Interviewer: An aspartate stands out on a loop at the edge of a largely hydrophobic site in our target, a bacterial FAD-dependent monooxygenase.

The target sequence is: MRTLLEPITDPVIREVREHIGDDSRVLYRPMDNLLLPPPWHRGRVVLIGDAVHATTPHLAAGAGIGIEDAIVLAEELAATTDLDDALVSFAQRRWERCRMVVHNSARLGVLEAAPGSEPDYVDVQAESYRLLAEPI

The starting design, a 66-residue minibinder, is: QSGALAIALYPDGKPDPDDVPDAAESRVVVARAGRETEYRLIADALRRRVAELGVNVRIIVFRLRQ

Predicted starting complex, target first:
Amino acid sequence: MRTLLEPITDPVIREVREHIGDDSRVLYRPMDNLLLPPPWHRGRVVLIGDAVHATTPHLAAGAGIGIEDAIVLAEELAATTDLDDALVSFAQRRWERCRMVVHNSARLGVLEAAPGSEPDYVDVQAESYRLLAEPI
Amino acid sequence: QSGALAIALYPDGKPDPDDVPDAAESRVVVARAGRETEYRLIADALRRRVAELGVNVRIIVFRLRQ
């Protein structure tokens, strides 16, 4: 993950890269999915969107999930004056929903490639959208 | 990856203007074609919601490249 940031002289970009660090607990899947376990922040820098929960396009939820992150992040910043506490609460609040999307998107990708899987595909898709209809 | 963002938060002060380019002018985050809309939507949602809730924080958004 650290290799995704350009090694440049800009002090802010270097600060962001250093805050990401070498976290050996990254949950990486062989497909185009990514799910990082919390913490999603270090100091004043927090990762949102595809930086922590990238999915294949099977649920068509990608940009929407990132927008949800932005909304929840703002709400946690409003609810707590201590920055670290706000960012811990943000990731805790987002974890299960984002984990479900990453996991179920990967399941749909596997099922799409499997002959005779249409009923299972429909079931996983319906369950996923039912869960996504819950309040964030 | 369509919307990978790193967000730097400055609740206790403003960054030095020379330290942080704004996201619209940053050459470092020259985006891959076709992803600019998604990145902007997420960043705009964050800035709008922060303003709606009256949160006093400076926000610097970095688009991460693949």

How do they meet?

Designer: Every structure and every effect on binding described here comes from computation, not measurement. That aspartate, target D50, hydrogen-bonds with the backbone near the binder's N-terminus. The binder's first strand pairs with the target strand carrying V46 and I48, while its second helix lies against the target's helical surface from A63 to A78.

Interviewer: What does A6L do, in the binder's first strand?

Designer: Predicted affinity falls. The alanine only grazes target V16, V45, V46 and L47. Leucine packs against V16 and V45, but binder L9 loses a hydrogen bond to target R44 and its contact with L87. The added bulk may disturb the strand farther along. The starting design remains the current lead.

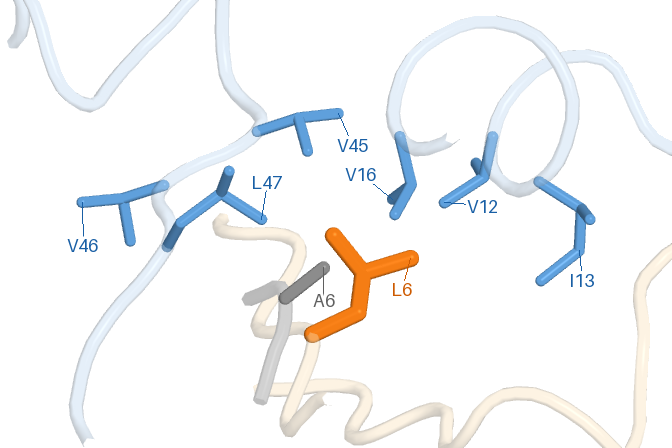
Binder mutation A6L, with the old side chain gray, the new one orange, and target residues including V16, V45, V46 and L47 blue. In every panel, a dashed line is a polar contact in that particular model; some don't hold up in repeat predictions, and the text doesn't count them.

Interviewer: And L9F, on the same strand?

Designer: This mutant's predicted affinity falls. Leucine nestles against target L77, L83 and L87. Phenylalanine keeps the backbone pairing with target R44 but loses another hydrogen bond to it, and meets V46, L73 and L77. The binder shifts, and its P11 leaves target L83. The ring probably fits poorly among those leucines.

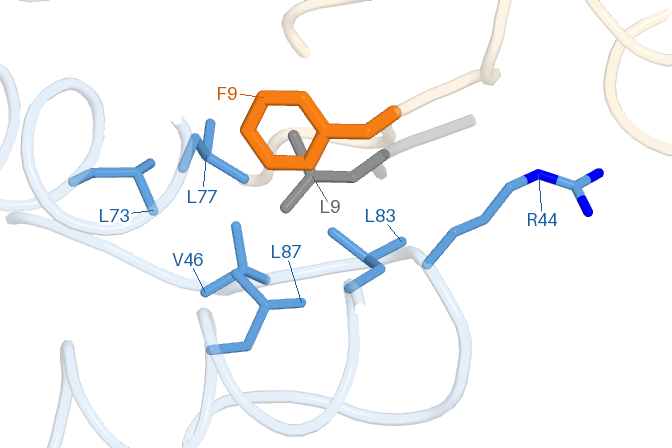
L9F beside target R44, V46, L73, L77, L83 and L87.

Interviewer: What about L46M, in the second helix?

Designer: It lowers predicted affinity. Methionine keeps leucine's contacts with target A70 and L73 and adds A74, so the contacts alone don't explain the drop. Its more flexible chain may cost more to hold in place.

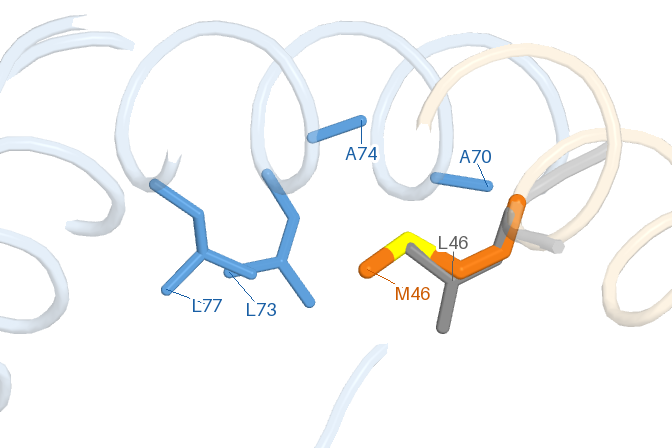
L46M with target A70, L73, A74 and L77.

Interviewer: How does the loop mutation E36Q fare?

Designer: Predicted affinity rises, and this mutant becomes the current lead. Neither side chain has a lasting contact with the target. The binder repositions and its F62 loses contact with target I13, which doesn't explain a gain. Removing a negative charge might ease longer-range repulsion from the acidic target.

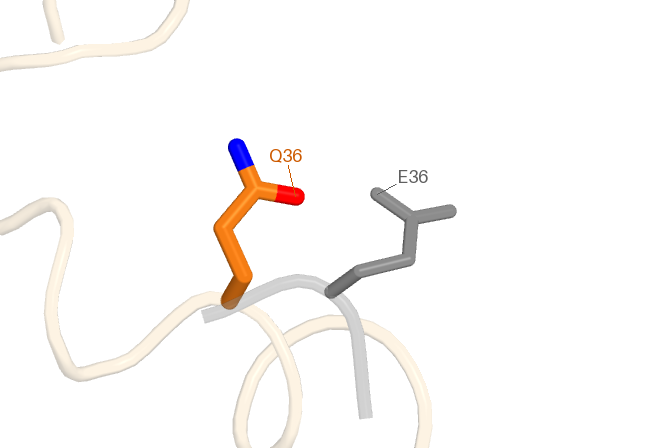
E36Q, with no target residue near enough to draw.

Interviewer: And E38K, in the second helix?

Designer: There is a rise in predicted affinity. Both side chains rest against target A63, but lysine also forms a salt bridge with target D50 as the pose adjusts. Replacing a like charge with an opposite one near that aspartate is the likely benefit. The current lead now carries E36Q and E38K.

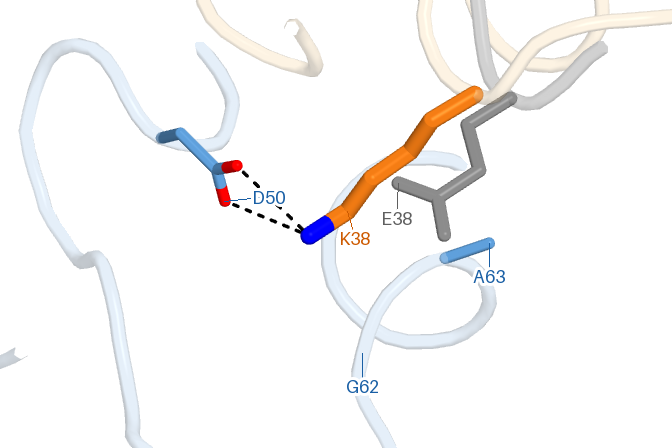
E38K with target D50, G62 and A63.

Interviewer: What happens with G3R, in the N-terminal loop?

Designer: Predicted affinity falls. Glycine's backbone hydrogen-bonds to target D50, whereas arginine only brushes D50 and A51. The binder moves and its A4 comes off D50, although its D19 and L46 gain contacts with target V12 and A74, respectively. Glycine's small size and backbone freedom probably permit the close approach, and it stays.

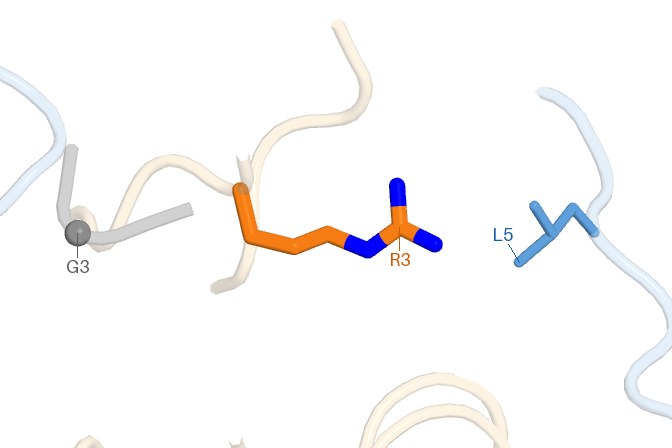
G3R with target L5, the old binder overlaid on the new pose.

Interviewer: What about I59L, in the second strand?

Designer: Predicted affinity is essentially unchanged. Neither isomer makes a persistent contact with the target, and the current lead keeps isoleucine.

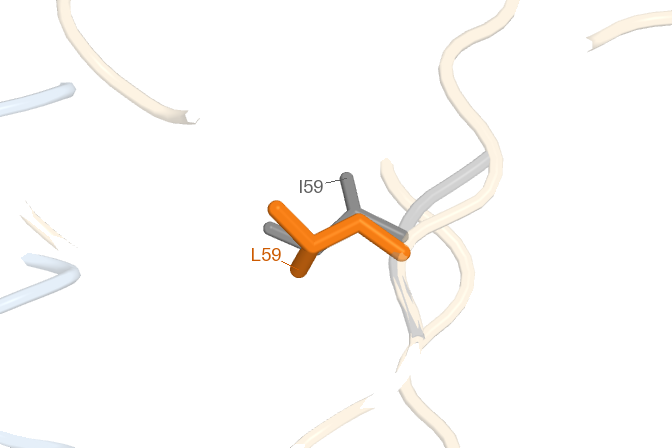
I59L, with no target residue within drawing range.

Interviewer: And Y10F, in the first strand?

Designer: It leaves predicted affinity about level. Either ring lies against target R44, suggesting that tyrosine's hydroxyl adds little. The mutation is not carried forward.

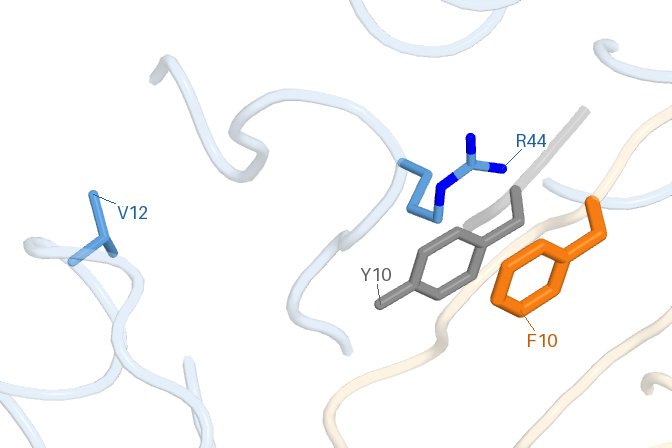
Y10F with target V12 and R44.

Interviewer: What does D12N do, in the loop after that strand?

Designer: Predicted affinity holds steady, and the aspartate stays. Neither residue engages the target consistently. Like E36Q, this removes a negative charge, so a less acidic binder is apparently not enough in itself.

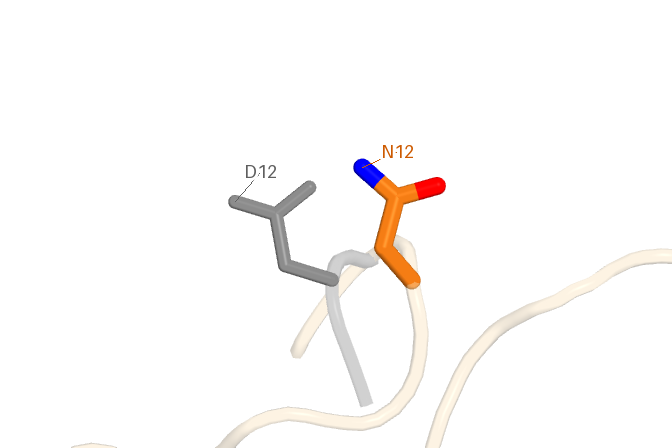
D12N, with no target residue close enough to show.

Interviewer: How about V55L, in the loop after the second helix?

Designer: Predicted affinity hardly moves. Leucine keeps valine's contacts with target L77 and A78 and also reaches A74. Meanwhile binder V50 loses that same alanine, and binder L41 picks up target I67. The hydrophobic packing seems merely redistributed, and valine is retained.

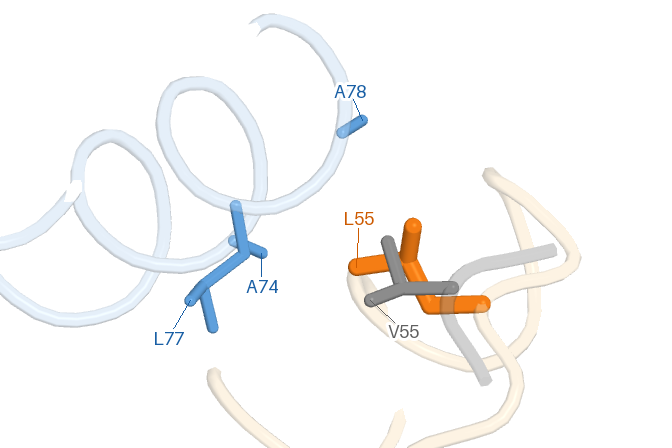
V55L with target A74, L77 and A78.

Interviewer: Back in the second helix, what does L46A do?

Designer: Predicted affinity falls sharply. Alanine still touches target A70 but no longer reaches L73, and binder I7 loses its packing against target V46. Shortening the side chain probably leaves a hollow in the interface. Together with L46M, this suggests that both leucine's size and its branched shape matter.

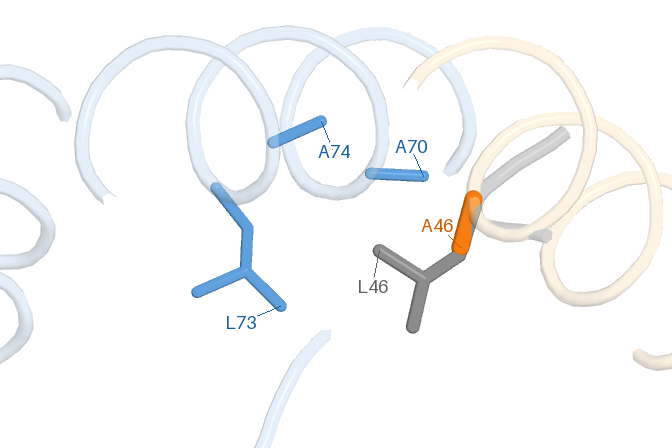
L46A with target A70, L73 and A74.

Interviewer: And R65I, in the C-terminal tail?

Designer: There is no clear change in predicted affinity. Arginine skims target L5, while isoleucine packs against target L4, and binder F62 gains target V12. These contacts may be too peripheral to matter, and the current lead stands.

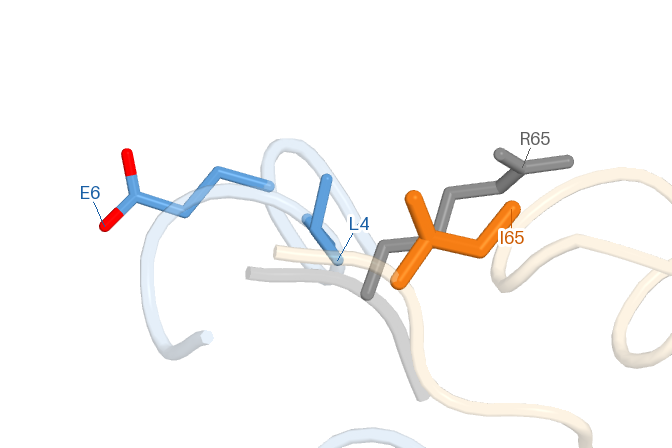
R65I with target L4 and E6.

Interviewer: What comes of I7V, in the first strand?

Designer: Predicted affinity stays about the same. In the current lead, isoleucine contacts target V46, I48 and L73. The shorter valine packs only against I48 but preserves the backbone hydrogen bond to V46, which may matter more than side-chain reach. Isoleucine is kept.

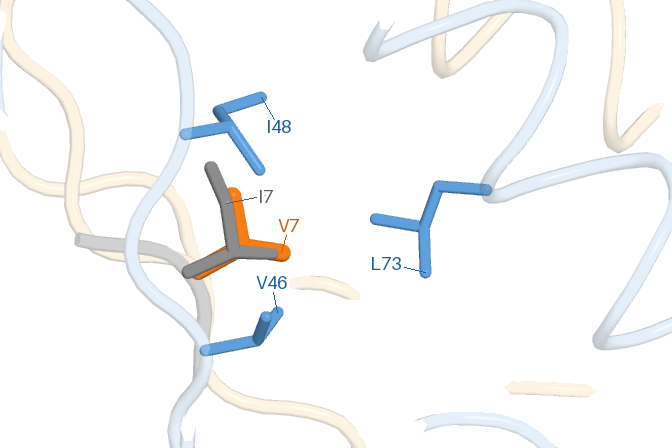
I7V with target V46, I48 and L73.

Interviewer: And L53H, in the second helix?

Designer: The fall in predicted affinity is large. Histidine meets the same target residues as leucine, A74, E75 and A78, but the pose changes, and binder R49 loses both its packing against A74 and its salt bridge to E75. A polar ring probably suits this alanine-rich surface poorly and unsettles the neighboring helical turn. Leucine stays.

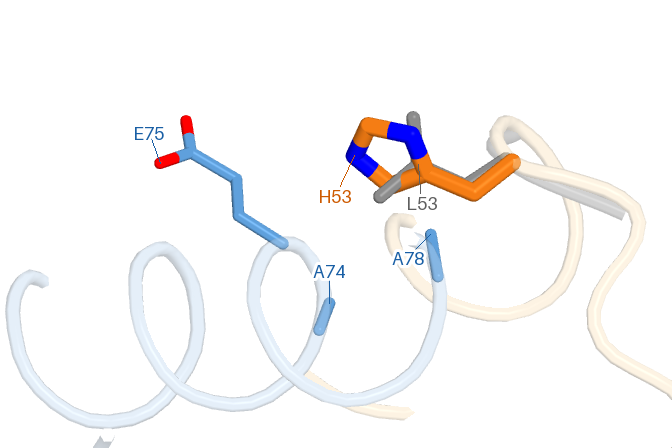
L53H with target A74, E75 and A78.

Interviewer: What about R65Q, in the tail?

Designer: Predicted affinity is much as before. Arginine's faint contact with target L5 disappears, and glutamine finds no regular partner. Binder F62 gains target V16, and binder Q66 hydrogen-bonds to the backbone of target D50, without evident benefit. The position seems tolerant, and arginine remains.

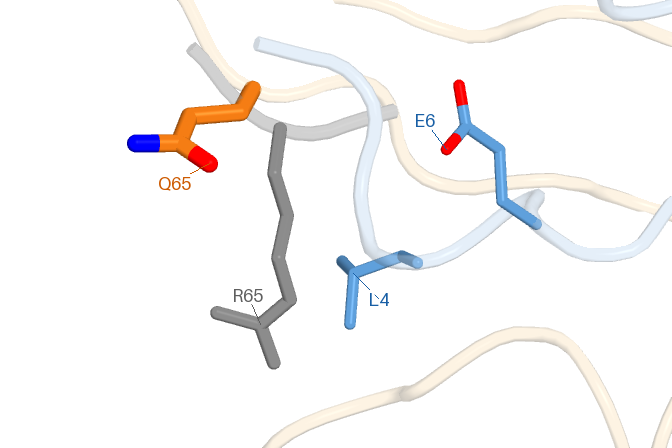
R65Q with target L4 and E6.

Interviewer: How does F62M fare, in the second strand?

Designer: It makes little difference to predicted affinity. Phenylalanine, which in the current lead again rests on target I13, gives way to a methionine that just grazes target I8. That patch seems to contribute little, and the mutation is not adopted.

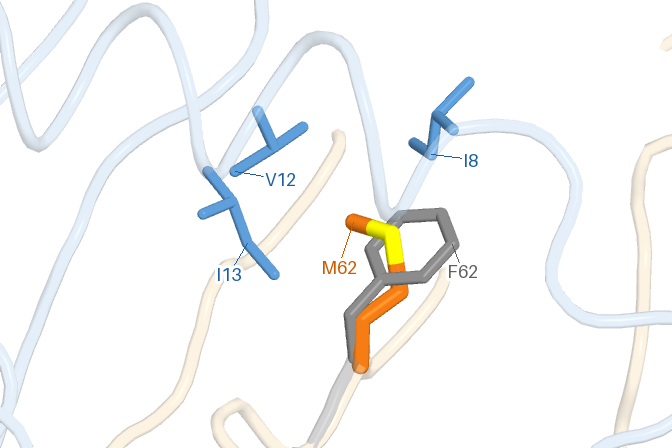
F62M with target I8, V12 and I13.

Interviewer: And L5F, in the binder's first strand?

Designer: Predicted affinity falls. Leucine's backbone pairs with target I48, while phenylalanine loses that bond and only lightly meets target L47 and A51. As the binder shifts, its G3 loses backbone pairing with target D50, its A4 leaves D50, and its I42 leaves target I67. New hydrogen bonds from binder Y39 to the target backbone at D50 and A51 don't compensate, nor does binder A45 meeting I67. The ring may pry this end of the strand away, and the current lead is unchanged.

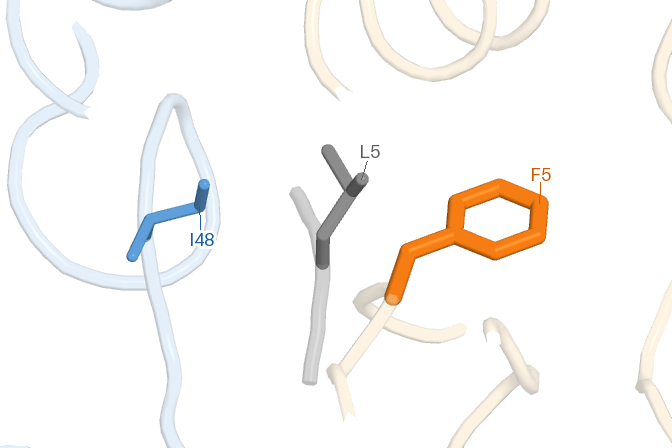
Binder mutation L5F with target I48.

Interviewer: Which design comes out best overall?

Designer: The mutant carrying E36Q and E38K, whose predicted affinity is far above that of the start and whose interface is modelled with confidence.

Its sequence is: QSGALAIALYPDGKPDPDDVPDAAESRVVVARAGRQTKYRLIADALRRRVAELGVNVRIIVFRLRQ

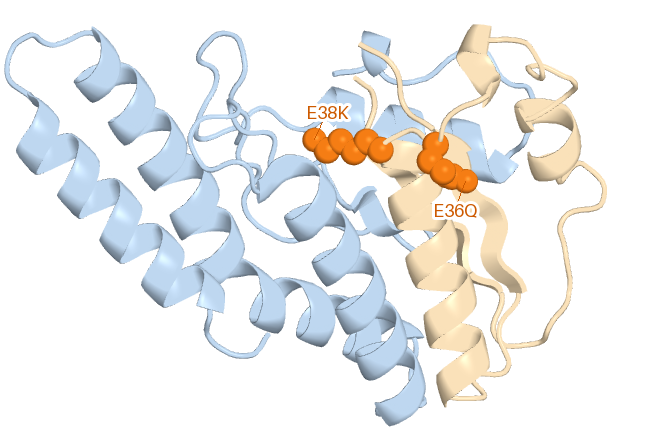
The whole final complex, with the target pale blue, the binder pale orange, and the changed binder side chains Q36 and K38 as orange spheres.

Interviewer: So what does this target want from a binder?

Designer: The predictions favor a paired strand beside a closely fitted helix. Binder G3, L5, I7 and L9 make backbone hydrogen bonds with target D50, I48, V46 and R44, respectively. Among the residues compared, that stretch does best with glycine at 3, alanine at 6 and leucine at 5 and 9, while 7 accepts isoleucine or valine.

On the binder's helix, they favor leucine at 46, against target A70 and L73, and at 53, against target A74 and A78, with binder I42 adding hydrophobic contact. Positive side chains meet the target's acids, binder K38 pairing with D50 and binder R49 with E75. Glutamine is preferred to glutamate at binder position 36, for reasons the contacts leave open.

The changes to avoid, by these predictions, are added bulk at binder positions 3, 5, 6 and 9, an acid at 38, a shorter or more flexible side chain at 46, and a polar ring at 53. The mutations at 10, 12, 55, 59, 62 and 65 leave predicted affinity about where it is.